Mutations in a minibinder against an XRE family transcriptional regulator

Target, an XRE family transcriptional regulator from Limnoglobus roseus: MAAEQFRVTFADKLTALRVESGLTPQQLADKTGVPLATIRRLEAGKNKRSPSWGLVVRLAAGVGVPCRVFSVCWEQEEQAGETR

Starting binder, 68 residues: SEPERRAEVVRRINEEALPLLREMMASGDPTLRADGQELSDYVARNPTSAEAFEIAYNTAADDLEDAQ

Predicted starting complex, target first:
């Protein structure tokens, strides 16, 4: 449940920010140096592993936001692991 | 040390990531073959990058798991 929600939330944020920046997935790949295959999988919400922080930093730079915009996804996972 | 860390990344790319990428490129699925080729080119451009290893390995592993 929590892991599935994390992947959907990250995928939705990445797609929305990329579209708002006026970039296609290929243009984002070109701008960030991240493979198109990786971007497409992340936006589809089908990645089985959380993206590494280094990957998040590259994607955030590519769409022009601070990387903490994505950190809420990790906070939700961390909070689920704590009794809050 | 820095040289030892770089050598370890090179070893992991060659011994852990490339076998997965070769498996993708040997697939009957043209999408897996295309992804495998793209990721192979990516690690070739970044031969000592731990980040490139992580990105390529995780993407390849996920694609192969979905194909099972």
């Amino acid at each position: 449940m929590a892991a599935e929600q994390f992947r959907v939330t990250f995928a939705d944020k990445l797609t929305a920010l990329r579209v708002e920046s006026g970039l296609t997935p290929q243009q984002l790949a070109d701008k960030t140096g991240v493979p198109l295959a990786t971007i497409r999988r992340l936006e589809a919400g089908k990645n089985k592993r959380s993206p590494s922080w280094g990957l998040v930093v590259r994607l955030a730079a590519g769409v022009g936001v601070p990387c903490r915009v994505f950190s809420v996804c990790w906070e939700q996972e961390e909070q689920a692991g704590e009794t809050r | 040390s820095e040289p030892e860390r770089r050598a370890e990344v090179v070893r992991r790319i060659n011994e852990e990531a490339l076998p997965l990428l070769r498996e993708m490129m040997a697939s009957g699925d043209p999408t897996l073959r295309a992804d495998g080729q793209e990721l192979s080119d990516y690690v070739a451009r970044n031969p000592t990058s731990a980040e490139a290893f992580e990105i390529a390995y995780n993407t390849a592993a996920d694609d192969l798991e979905d194909a099972q």

The site combined a small nonpolar patch, around target Pro35, Leu36, Ala37 and Thr38, with a basic region formed by target Arg41 and the loop carrying Asn47, Lys48 and Arg49. Binder helix 2 lay against the patch, while helix 3 spanned both regions and also reached target Arg58. All structures and binding effects described here were computed, and none was measured.

In trial 1, V10I+D63M left predicted binding about the same, and the starting design remained the running best. Binder position 10, in helix 1, had no steady target contact before or after. In helix 3, Met63 packed against target Arg41 where Asp63 had formed a salt bridge, suggesting that this charge pair was dispensable.

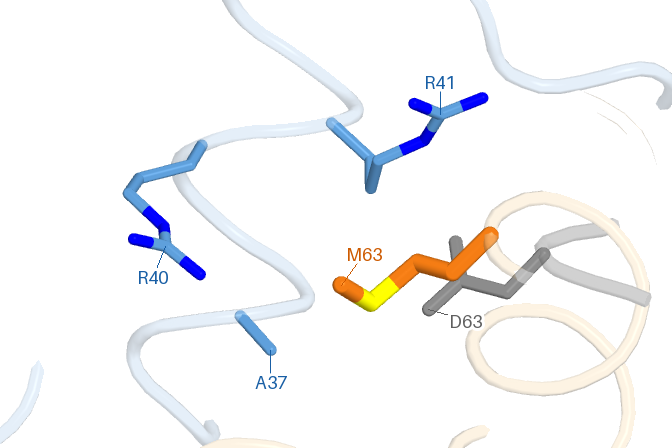
D63M beside target Ala37, Arg40 and Arg41, with the old side chain in gray, the new one in orange and target residues in blue. The close-ups each come from a single predicted structure, whose polar contacts are dashed; a bond that most other predictions lack is treated as absent in the text.

Trial 2, T59D, was predicted to diminish binding. Binder Thr59, in helix 3, had packed against target Ala37 and hydrogen-bonded to Thr38. Aspartate kept a hydrogen bond to Thr38 and packed against it, but lost Ala37. New packing by binder Glu38 and Asp63 did not compensate, perhaps because a charge was costly to bury here.

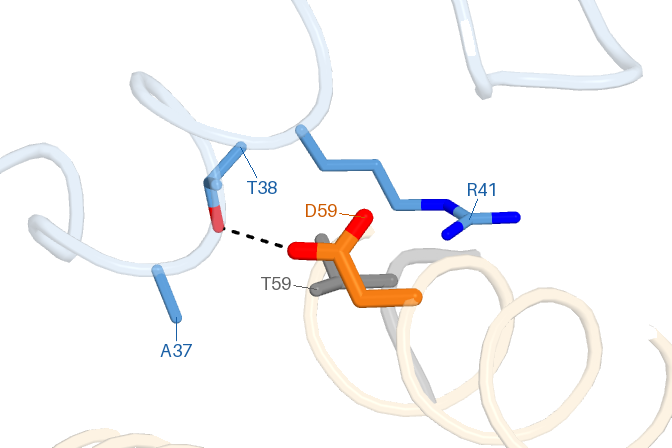
T59D with target Ala37, Thr38 and Arg41.

In trial 3, E38Y+E51Y made the design far less likely to bind, by the model. Binder Glu38, in helix 2, had rested on target Pro35 and Leu36 and hydrogen-bonded to the backbone of Leu36 and Ala37. Binder Glu51, in helix 3, had formed a salt bridge with target Arg58. The variant could not be placed reliably on the target, and the loss of either carboxylate could have been responsible.

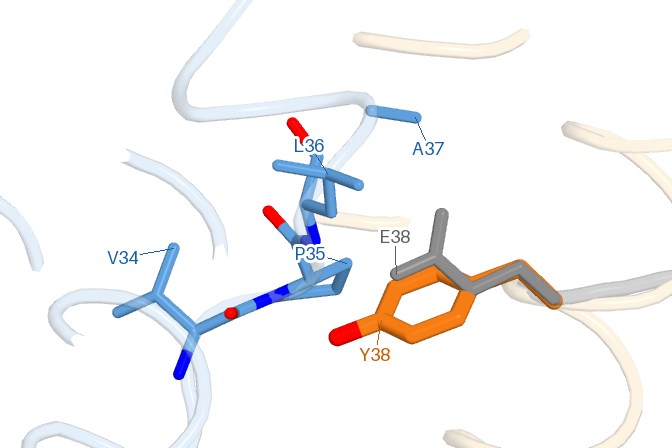
E38Y, overlaid on the earlier design's pose, with target Val34, Pro35, Leu36 and Ala37.

Trial 4 introduced L39R+E51D, which was predicted to diminish binding sharply. Binder Leu39, in helix 2, had lain against target Pro35, so arginine brought a charge to a nonpolar contact. Asp51 kept its charge but had less reach toward target Arg58. No dependable complex emerged, and the two effects could not be separated.

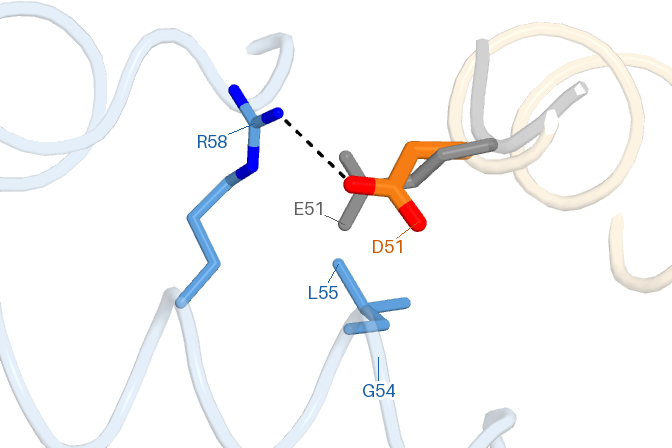
E51D with target Gly54, Leu55 and Arg58.

With L39K alone, in trial 5, the design was far less likely to bind, by the model. Its placement on the target was again uncertain. Together with the arginine variant, this suggested that a positive side chain could not replace leucine against the ring of target Pro35.

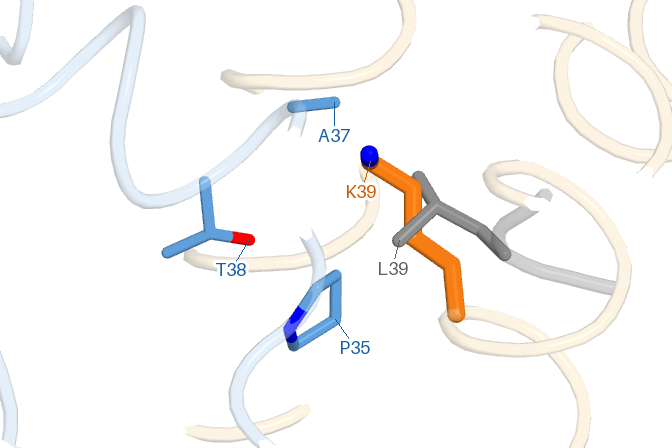
L39K with target Pro35, Ala37 and Thr38.

Trial 6, D62E, was predicted to boost binding and became the running best. Binder Asp62, in helix 3, had packed against target Arg41, Asn47 and Lys48 and formed a salt bridge with Arg49. Glutamate kept these contacts, adding a salt bridge with Arg41 and hydrogen bonds to the backbone of Lys48 and Arg49. Binder Glu65 also gained a salt bridge with target Lys48. The extra methylene probably let the same charge reach the loop backbone.

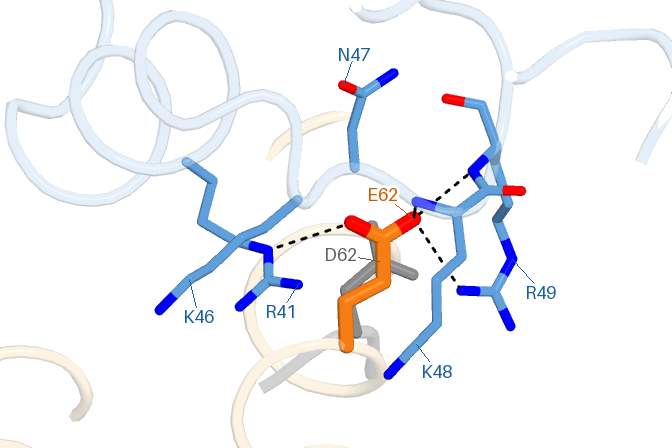
D62E with target Arg41 and the loop from Lys46 to Arg49.

In trial 7, Y42V+I55V was predicted to diminish binding greatly relative to the D62E design. Binder Val42, in helix 2, still met target Pro35, as tyrosine had. In helix 3, Val55 retained target Pro35 and Thr38 but lost Leu55. The smaller side chains probably covered the nonpolar surface less fully, although neither mutation was tested alone.

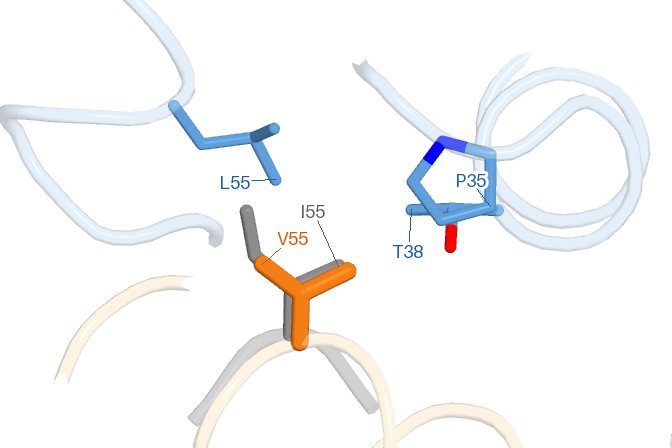
I55V with target Pro35, Thr38 and Leu55.

D35M, in trial 8, left the design less likely to bind, by the model. At this helix 2 position, both aspartate and methionine packed against target Ala37, and binder Asp63 gained packing against target Arg41. These contacts did not explain the decline.

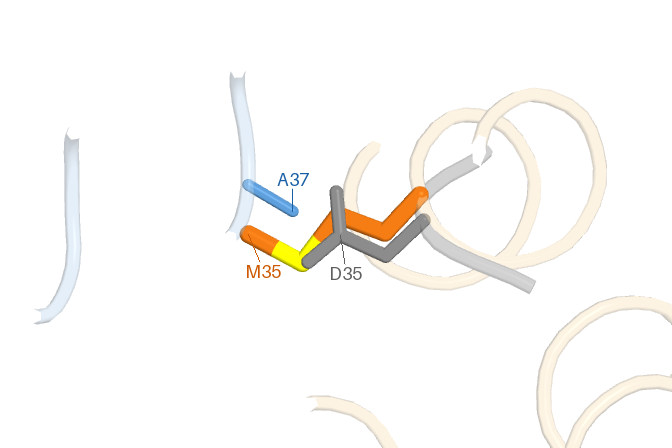
D35M with target Ala37.

Trial 9 combined E54R+I55L and was predicted to diminish binding. In helix 3, binder Glu54 had only grazed target Ser52, and Arg54 made no lasting contact. Binder Leu55 kept its contact with target Leu55 but lost Pro35 and Thr38. Isoleucine's branching may have fitted the patch better, though added positive charge near a basic target could also have contributed.

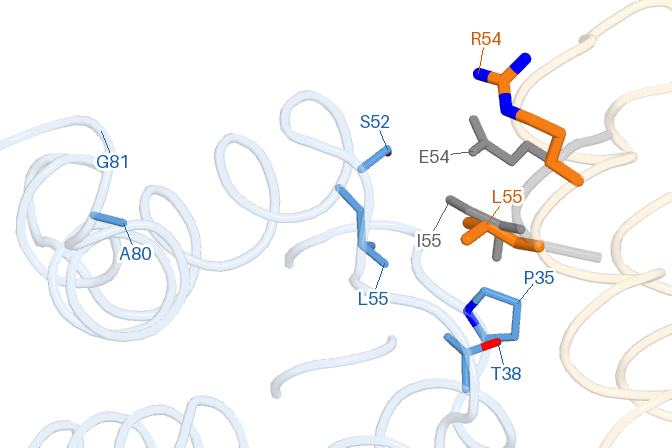
E54R+I55L with target Pro35, Thr38, Ser52 and Leu55.

In trial 10, E62R+E65D made the design much less likely to bind, by the model. Binder Arg62 retained only packing against target Arg41, giving up glutamate's salt bridges and backbone hydrogen bonds. Further along helix 3, Asp65 lost the salt bridges that Glu65 had made with target Lys48 and Arg49, and binder Asp66 lost its own with Lys48. Reversing a charge in this basic region was a plausible, but not isolated, cause.

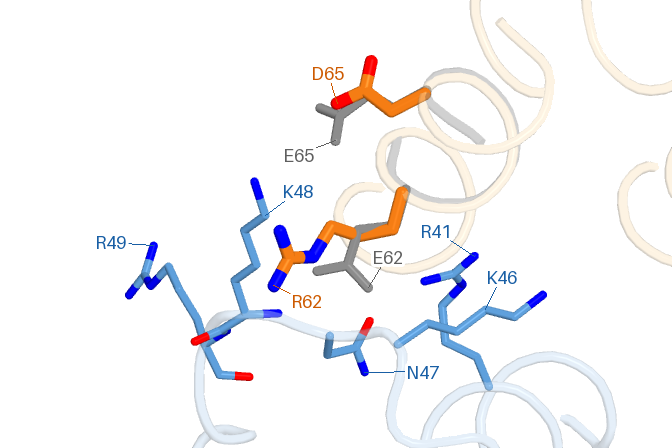
E62R+E65D with target Arg41 and the loop from Lys46 to Arg49.

Trial 11, T59Y+E65W, was predicted to diminish binding. Binder Tyr59 left target Ala37 and Thr38 to lie against Arg49, Ser50, Pro51 and Leu55, hydrogen-bonding to the backbone of Ser50 and Ser52. Binder Trp65 found no steady partner in place of the former salt bridges, and Glu62 lost its hold on target Arg41 and the Lys48 backbone. These losses appeared to outweigh the tyrosine's new contacts.

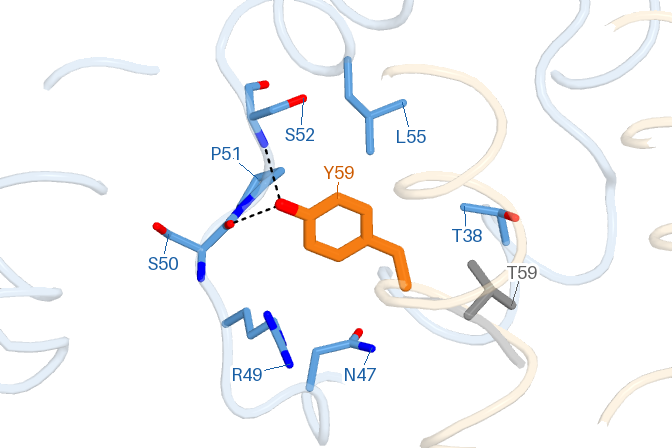
T59Y with target Thr38, Asn47, Arg49 to Ser52, and Leu55.

With E62D+D66K, in trial 12, the design was less likely to bind, by the model. Binder Asp62 formed salt bridges with target Arg41 and Arg49 but no longer reached the loop backbone, consistent with trial 6. Near the end of helix 3, Lys66 had no stable contact, whereas Asp66 had paired with target Arg41 and Lys48. Either change could have contributed.

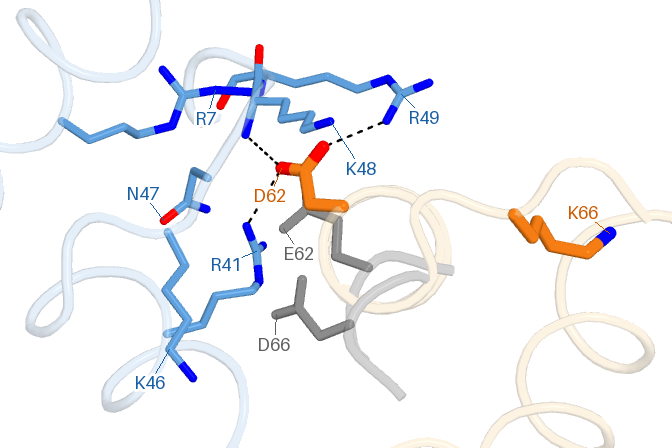
E62D+D66K with target Arg7, Arg41 and the loop from Lys46 to Arg49.

In trial 13, A17L+N58F was predicted to boost binding, and both mutations joined D62E in the running best. Binder position 17, in helix 1, stayed out of steady contact. In helix 3, Asn58 had packed only against target Arg49, whereas Phe58 also reached Leu42 and Asn47. Binder Thr59, Glu62 and Asp66 gained packing, although salt bridges were lost from Glu62 to target Arg41 and from Glu65 and Asp66 to target Lys48. Burial of the aromatic ring was the likelier explanation, but an effect of Leu17 within the binder could not be excluded.

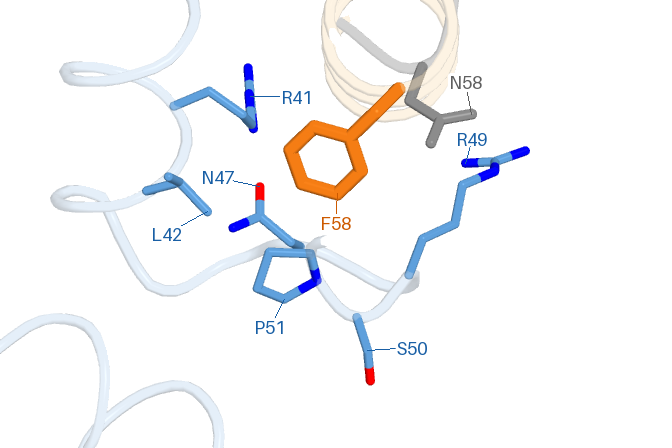
N58F with target Arg41, Leu42, Asn47 and Arg49 to Pro51.

Trial 14, D35S+E65L, left the design about as likely to bind, by the model, and was not carried forward. Binder Ser35 only brushed target Ala37, where aspartate had packed, and Leu65 traded a salt bridge with target Arg49 for a faint contact with Lys48. New packing of binder Glu38 and Leu39 against target Ala37 may have offset these losses.

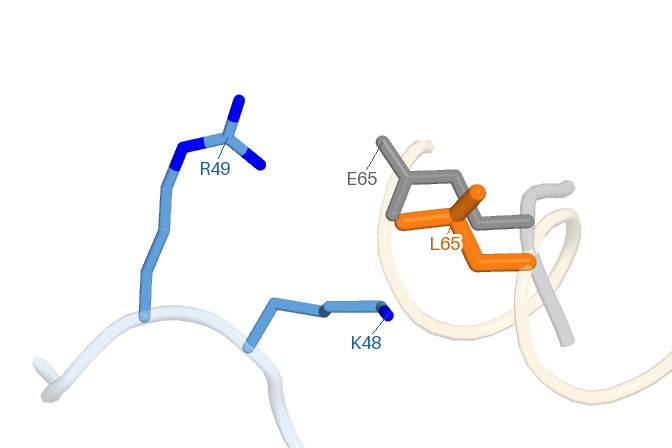
E65L with target Lys48 and Arg49.

M25R+D66L, in trial 15, made the design more likely to bind, by the model, and gave a new running best. Neither residue at binder position 25, in helix 1, held a target contact. Leu66 gave up aspartate's packing and salt bridge with target Arg41 and lightly touched Arg41, Gly45, Lys46 and Asn47. Binder Phe58 gained packing against target Ser50, as did binder Ala61 against target Arg49. Helix 3 may have settled more closely against the loop, but neither mutation could be credited separately.

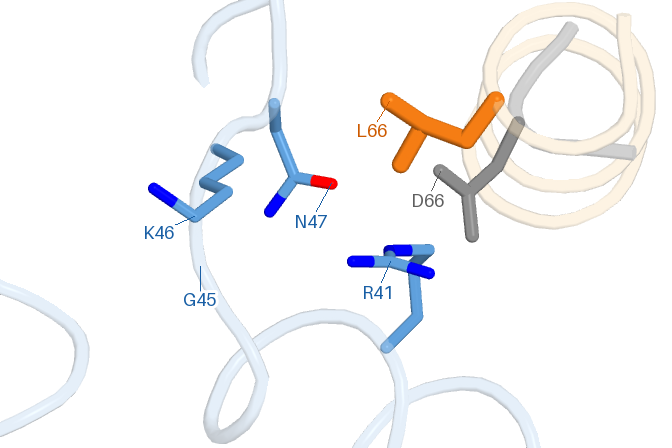
D66L with target Arg41, Gly45, Lys46 and Asn47.

In trial 16, E38Y alone was predicted to diminish binding severely. As in trial 3, no reliable bound arrangement was found, this time with binder Glu51 intact. Binder Glu38 had hydrogen-bonded to the backbone of target Leu36 and Ala37 at the start of a helix. Exposed amide groups at such a position suit a carboxylate, and a bulky, neutral tyrosine probably could not cap them in the same way.

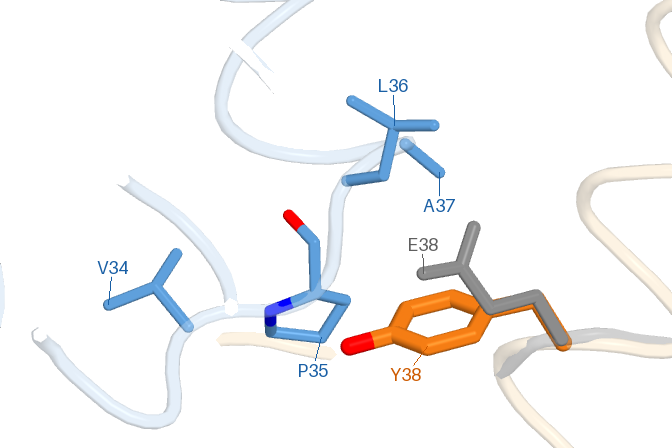
E38Y, overlaid on the earlier design's pose, with target Val34 to Ala37.

The best design overall came from trial 15 and carried A17L+M25R+N58F+D62E+D66L. By the model, it was far more likely to bind than the starting design, and its interface was predicted with confidence.

Final binder: SEPERRAEVVRRINEELLPLLREMRASGDPTLRADGQELSDYVARNPTSAEAFEIAYFTAAEDLELAQ

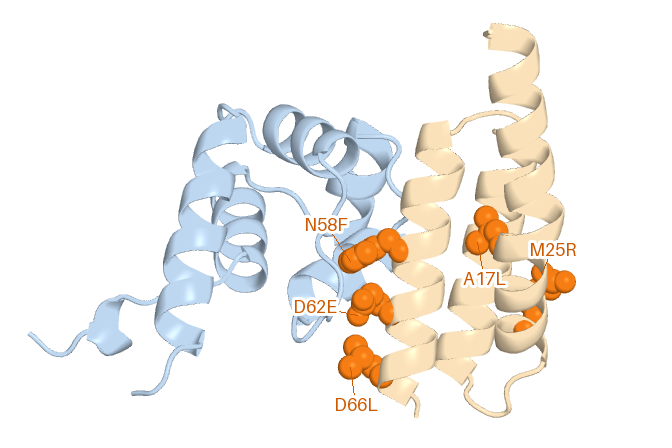
The final complex, with the target in pale blue, the binder in pale orange and side chains that differ from the start as orange spheres.

Overall, the predictions favored a binder that capped the target helix at Leu36 and Ala37 with Glu38 and surrounded target Pro35 with the sizeable hydrophobic side chains of Leu39, Tyr42 and Ile55. They also favored a small, neutral Thr59 at target Thr38, and aspartate over methionine at binder position 35. At the basic loop they preferred binder Glu62, long enough to reach the backbone of target Lys48 and Arg49, and probably an aromatic ring at position 58. Binder Glu51 remained paired with target Arg58, though it was never changed alone, while the salt bridges at binder positions 63, 65 and 66 appeared replaceable by nonpolar residues. The predictions disfavored tyrosine at binder position 38, positive charge at 39 and aspartate at 59. On the weaker evidence of paired mutations, they also disfavored arginine at 62, a bulky ring at 59, and smaller or differently branched side chains at 42 and 55.